# Design review: a minibinder for a Fic domain toxin

The starting design was an 81-residue, three-helix minibinder directed at a bacterial Fic domain protein, the toxin component of a toxin-antitoxin system.

Target sequence: MNEFNNSIIIYQPHTDQPAIDVRIEGETVWLSQRQMGELFGVDVRTISEHLSNIFSSGELEKEATIRKFRIVRREGTRNVKRSVEHYNLDAIISVGYRVKSATATQFRIWATKRLREYLMQGYSINQQRLEQLGQRLISPVAQ

Starting binder: MSEPKKELMEELKYWALYKYFRAKNKLSEKEREELERKLGEALKEAEKEVVKAENEEELNKLFYKTNSRMMQILADILKRQ

Backbone model:
Amino acid sequence: MNEFNNSIIIYQPHTDQPAIDVRIEGETVWLSQRQMGELFGVDVRTISEHLSNIFSSGELEKEATIRKFRIVRREGTRNVKRSVEHYNLDAIISVGYRVKSATATQFRIWATKRLREYLMQGYSINQQRLEQLGQRLISPVAQ
Amino acid sequence: MSEPKKELMEELKYWALYKYFRAKNKLSEKEREELERKLGEALKEAEKEVVKAENEEELNKLFYKTNSRMMQILADILKRQ
Repeated sequence: MNEFNNSIIIYQPHTDQPAIDVRIEGETVWLSQRQMGELFGVDVRTISEHLSNIFSSGELEKEATIRKFRIVRREGTRNVKRSVEHYNLDAIISVGYRVKSATATQFRIWATKRLREYLMQGYSINQQRLEQLGQRLISPVAQ
Repeated sequence: MSEPKKELMEELKYWALYKYFRAKNKLSEKEREELERKLGEALKEAEKEVVKAENEEELNKLFYKTNSRMMQILADILKRQ
């Protein structure tokens, strides 16, 4: 089976903030550690530390959370392909819980929109059904 | 409940459904029932906490806290496999 080509979309909630190229693969969002640092406005070493704690605690499993993507980087006069670890939405959200960031609200809203689209398109669930399922989680059907 | 609080609760329901649908084919029927019940409990607790939120920062914290709790619920169920 052929590997899916990556889709890249731009996350830039305000023009005075860095634009982040967000990778879409397998109907979820993938970011590298560097991109999470840009997203949350923290040093990448802070992101790495949070991820280490997330995995060592068992909150997330690495194999379900991490995927490597080949990216092209300009190094001198040549383009070089490098394999870079990327983290799915679950990891990004768990890191967001651990950081204090003014940009966390913007990402929450954007990520939730992407998630809703995934549920509706990927599982063929219309908006009315999605709302019914959500309500059942809080108030299971009694009769 | 205020409009931002209602929006947060709807967002959390979508995130709970995401975890359910992503995992359900990996779970037995009994495990799916357990996941659904525990996700609902997490949402009900978030609903109680959201009434107390006084600003956007507290809503954000609740969003991430509840999501982390729901991820741990799923991880615990999957770990038994």

Binder helix 1 laid Y14, W15, L17, Y18 and F21 along a largely hydrophobic stretch of the target, from L89 to L137. Helix 2 reached target L137 and I138, while helix 3 lay across the face bearing target I93, Y97 and R108. Every structure and outcome here came from computational prediction, not from experiment.

## Variant 1

Variant Y14->W + N60->S + Y64->W was predicted to behave as a weaker binder than the starting design. Both tryptophans found packing partners, but hydrogen bonds from binder Y14 to target Q127 and from Y64 to the target A104 backbone disappeared. The short S60 also lost asparagine's bonds to target T105 and R108. Extra bulk apparently did not repay these polar losses.

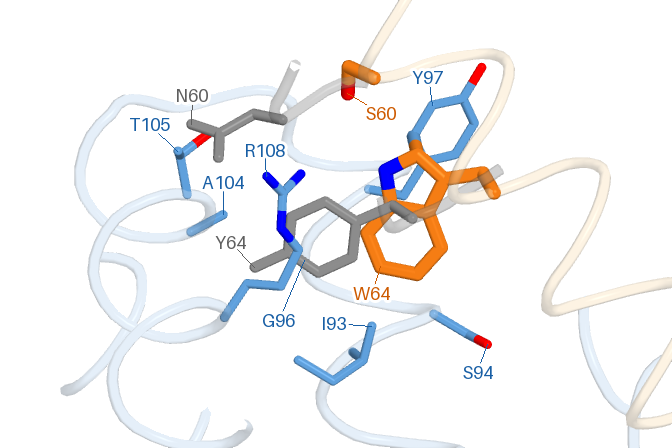
Y64->W and N60->S near target I93, Y97, T105 and R108, with old side chains gray, new ones orange and target residues blue. Each close-up shows one of several predicted models, with close polar atoms joined by dashes; the text goes by what most predictions agree on, which may be fewer bonds.

## Variant 2

N60->E in the binder was likely on par with the working design, still the starting sequence. Glutamate formed a salt bridge with target R108 but gave up the contacts with T105. Elsewhere, binder K19 paired with target D90 while Y64 lost its backbone hydrogen bond. Gains and losses seemed to cancel, and the substitution was not kept.

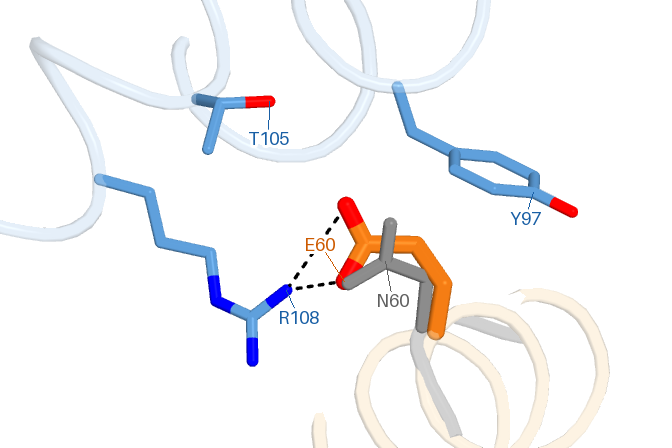
N60->E near target Y97, T105 and R108, with the old binder laid onto the new pose.

## Variant 3

Bearing Y14->L + W15->Y + L17->I, the binder was expected to bind less strongly. On helix 1, L14 still packed but could not hydrogen-bond to target Q127. Y15 no longer reached target L89 or A111, and the β-branched I17 lost G134 and L137. Similar chemistry evidently did not guarantee a similar fit.

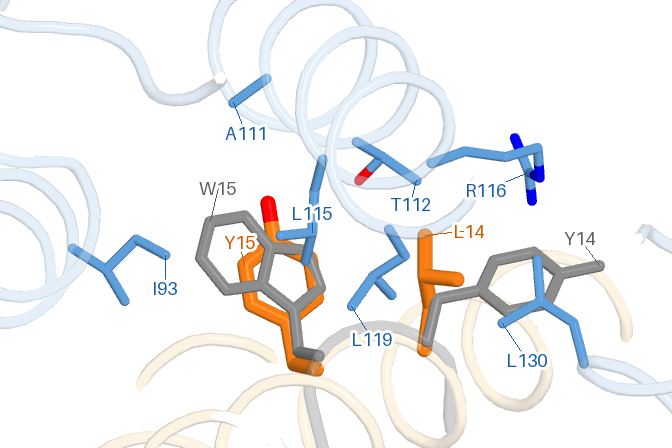
W15->Y and Y14->L beside target I93, T112, L115, R116 and L130.

## Variant 4

Next to the working design, K13->I + W15->Y + F21->E was predicted to bind far worse. Binder F21 had nestled among target L119, Y123, I125 and L133, and glutamate traded all of this for a salt bridge with R129. I13 lost the hydrogen bond to target Q135, and Y15 lost I93 and L115. Vacating so much hydrophobic surface probably outweighed the new charge pair.

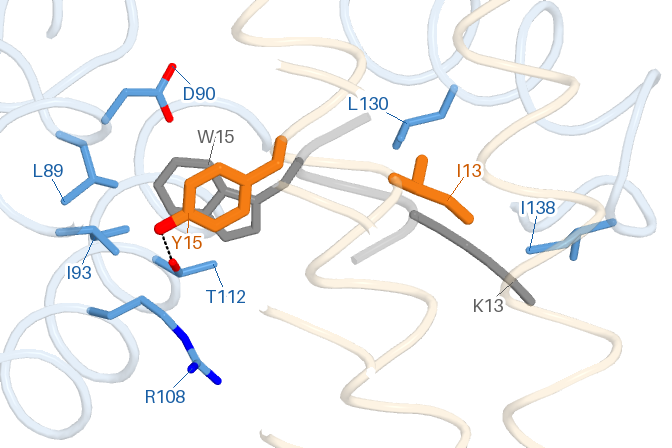
W15->Y and K13->I with target L89, I93, T112, L130 and I138.

## Variant 5

With L17->S + K65->L + Q72->K under evaluation, the result was a looser predicted binder. Binder L17 had fitted against target L130, L133, G134 and L137, whereas the small, polar serine made no lasting contact. On helix 3, L65 preserved packing on target Y97, and position 72 had hardly been engaged. Serine was therefore the likeliest cause, although it was not tested alone.

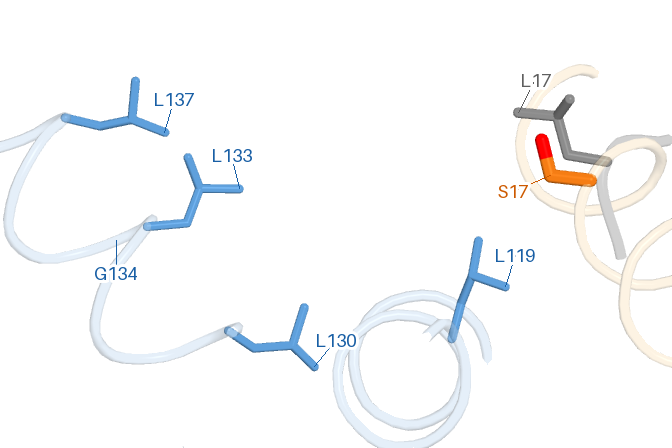
L17->S facing target L130, L133, G134 and L137.

## Variant 6

In terms of predicted binding, L17->E + K44->A + L59->F made the binder far inferior to the working design. E17 brought a carboxylate to a hydrophobic patch and held only target L133. On helix 2, A44 lost lysine's packing and backbone hydrogen bond at target I138, while binder F59 found no partner. The pose shifted, plausibly because neighboring anchors weakened together.

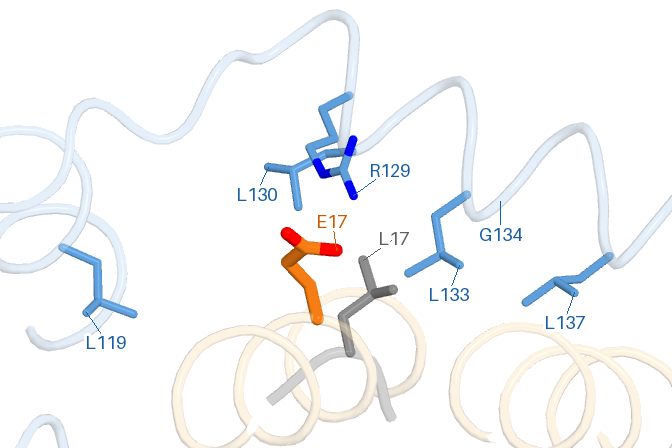
L17->E near target L130, L133, G134 and L137.

## Variant 7

Variant N67->H + S68->L + M71->I behaved in the model as an improved binder and became the working design. On helix 3, H67 added target D90 to the existing I93 contact, and L68 packed against target E59 where serine had hydrogen-bonded. I71 retained target L60 and D90 but released I93 and S94. Binder Y64 now hydrogen-bonded to target E59, and K19 replaced R22 as the salt-bridge partner of target D90. The benefit may have come from this resettling, so no single substitution could be credited.

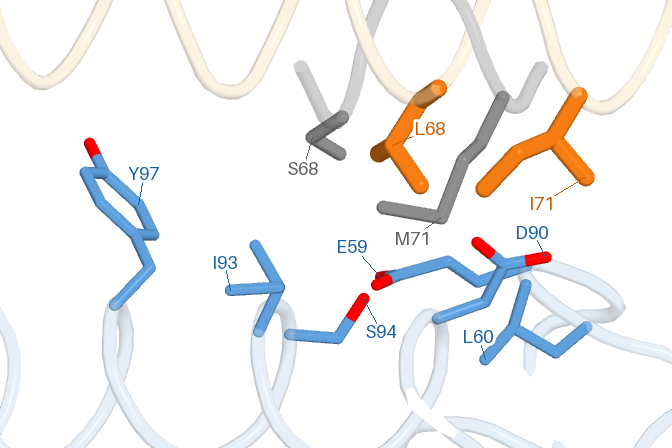
M71->I and S68->L against target E59, L60, D90, I93 and S94.

## Variant 8

K13->S + L17->W + E47->L in the binder was likely far poorer than the working design. The model could not place this variant reliably, so its contacts could not be read. Tryptophan may have been too large where leucine had lain against target G134, and serine removed the lysine that had reached target Q135. Binder E47 had only grazed the target.

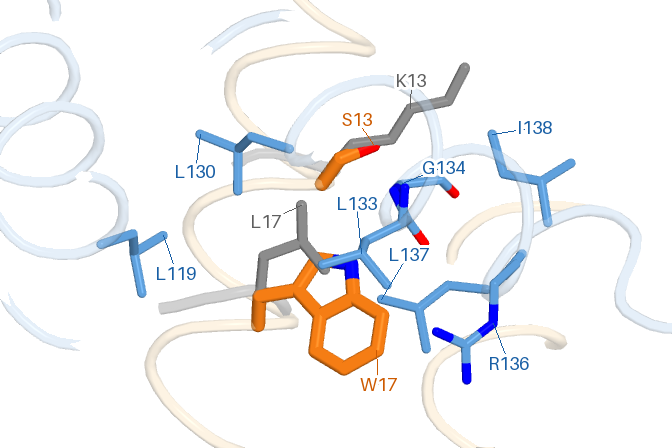
L17->W and K13->S with target L130, L133, G134, L137 and I138.

## Variant 9

Bearing L8->Q + W15->F + Y64->K, the binder was predicted to bind far less strongly. Lacking the indole NH, F15 lost the hydrogen bond to target T112, along with packing on L115. K64 kept target Y97 but lost E59 and S94, while binder position 8 stayed peripheral. The pose moved, suggesting that these aromatics had helped set the binder's orientation.

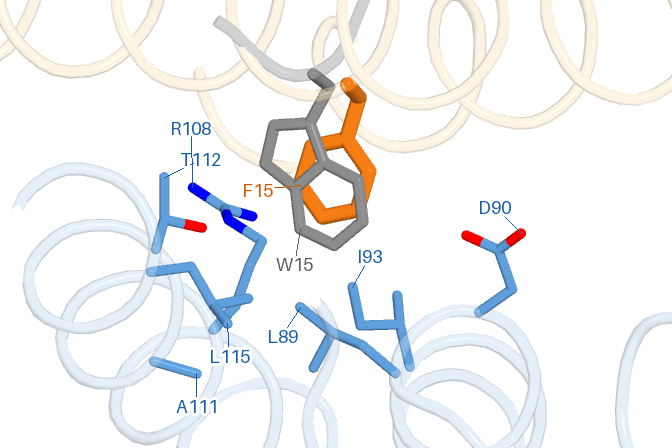
W15->F among target L89, I93, T112 and L115.

## Variant 10

Next to the working design, Y64->F was expected to bind worse. The ring still packed on target S94 and Y97, but its hydrogen bond to E59 vanished, and binder K79 lost a salt bridge with target E61. Only a hydroxyl had been removed, so that group probably helped hold helix 3 against this target loop.

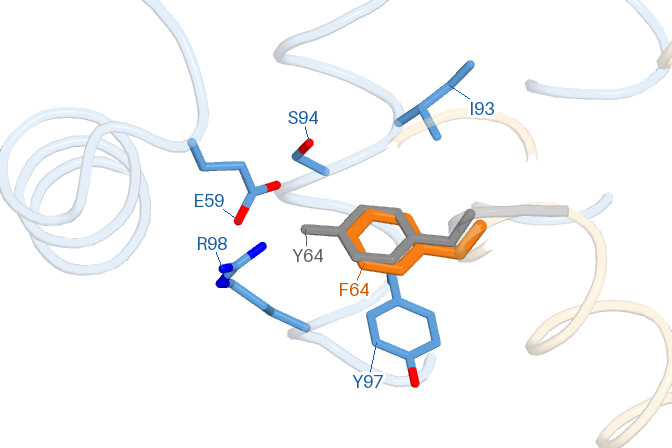
Y64->F beside target E59, S94 and Y97.

## Variant 11

When N60->E was evaluated on the remodelled helix 3, it gave a tighter predicted binder and was carried forward. Here binder N60 had only hydrogen-bonded to target R108. Glutamate formed a salt bridge with that arginine and also packed against and hydrogen-bonded to target T105. Variant 2 had lost T105 while gaining the bridge, which may explain why the same substitution was neutral there.

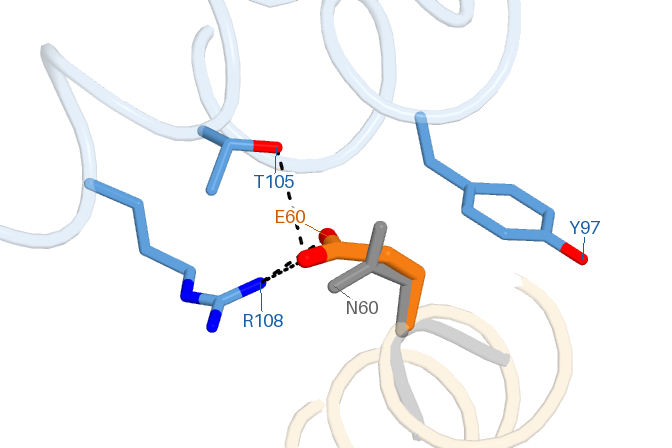
N60->E with target Y97, T105 and R108.

## Variant 12

For binding the target, Y14->W + L43->G + Y64->V presumably made the binder far inferior. W14 reached target L119 and M120 but again lost Q127. Glycine, which also tends to destabilize helices, removed most of helix 2's packing at position 43 on target L137 and I138. V64 lost target E59 and S94. New hydrophobic contacts apparently could not offset damage to all three helices.

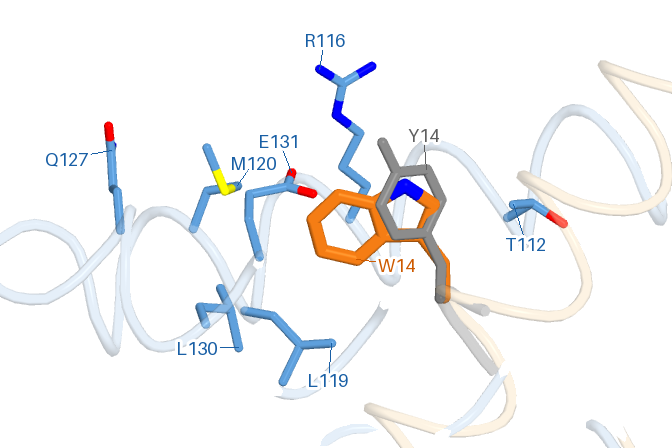
Y14->W near target R116, L119, M120, Q127 and L130.

## Variant 13

Variant R37->Y was modelled as equivalent to the working design and was not adopted. Neither side chain at this helix 2 position engaged the target steadily, which probably explained the indifference. Binder K13 lost its hydrogen bond to target Q135 without evident cost.

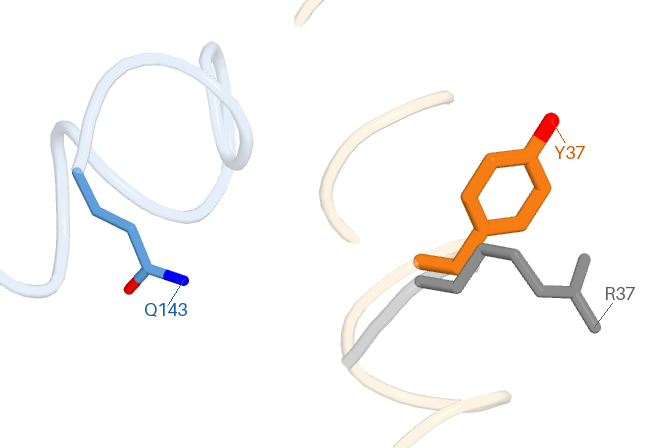
R37->Y with target Q143.

## Variant 14

K19->R + L59->A + A75->R in the binder was likely better than the working design and replaced it. Binder A75 had made no stable contact, but arginine reached a target loop, hydrogen-bonding to the backbone of G58 and E59 and forming a salt bridge with E61. R19 preserved the bridge to target D90, and binder position 59 stayed out of contact. R75 was the most plausible contributor, though no variant isolated it.

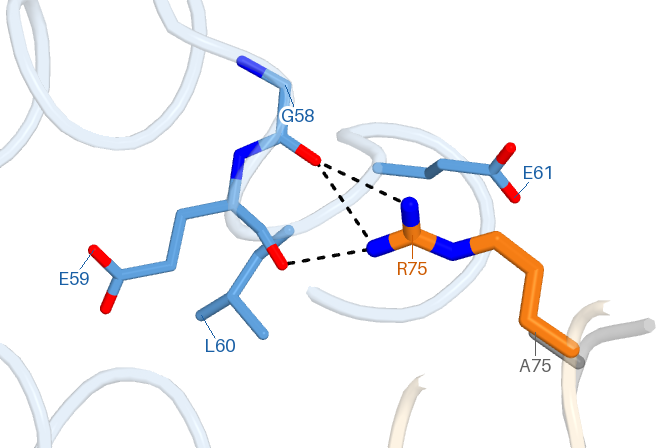
A75->R at the target loop of G58, E59, L60 and E61.

## Variant 15

Bearing Y18->R + E60->H + R75->D, the binder was computed to bind less strongly. R18 gained a salt bridge with target E27 but abandoned tyrosine's packing on L115 and Y118. H60 reduced the salt bridge with target R108 to a hydrogen bond, and D75 put a negative charge beside target E61. Poorer charge matching on helix 3 and lost aromatic packing could both have contributed.

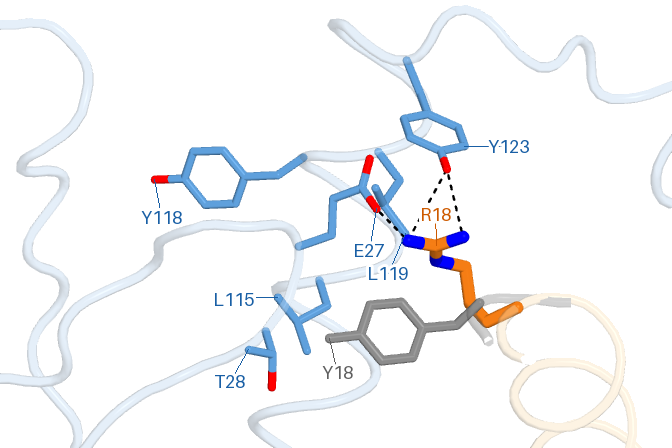
Y18->R near target E27, L115 and Y118.

## Variant 16

Next to the working design, A16->G + L17->F + Y64->R was predicted to bind far worse, and it was discarded. F17 gained target L119 but lost G134 and L137, while G16 may have loosened helix 1. Binder Y64 had by then been hydrogen-bonding to both target E59 and R98. Arginine lost those bonds and sat near R98, where repulsion was likely.

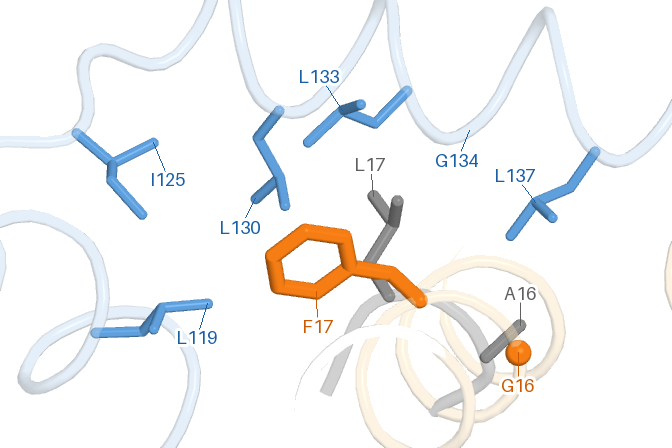
L17->F and A16->G with target L119, L130, L133, G134 and L137.

## The final design

Variant 14 was the best design overall, predicted to bind far better than the start, with a confidently modelled interface. It carried K19->R + L59->A + N60->E + N67->H + S68->L + M71->I + A75->R.

Final binder: MSEPKKELMEELKYWALYRYFRAKNKLSEKEREELERKLGEALKEAEKEVVKAENEEEAEKLFYKTHLRMIQILRDILKRQ

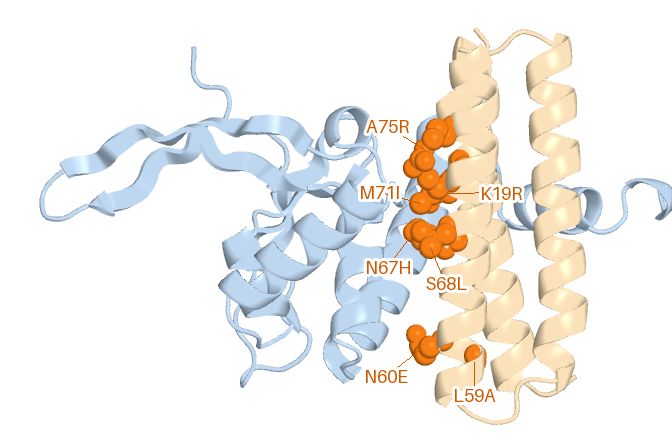
The final complex, with the target pale blue, the binder pale orange and side chains that differ from the start as orange spheres.

## What this target wants

The predictions favored keeping the hydrophobic face of binder helix 1: Y14 reaching target Q127, W15 at target I93 and T112, Y18 on target L115 and Y118, and F21 among target L119, Y123 and L133. Binder L17 seemed matched in size and shape to the patch around target G134, with L43 covering nearby L137 and I138. Every variant altering these positions fared worse, though always with other substitutions present.

On helix 3, the predictions favored tyrosine at 64, hydroxyl included, and the combination of H67, L68 and I71. Around this core they favored complementary charges: binder E11 and E60 at target R108, binder R19 at target D90, and binder R75 at target E61. They disfavored shrinking, enlarging or charging the hydrophobic anchors, trading aromatic packing for a salt bridge, and placing like charges near target E61 or R98.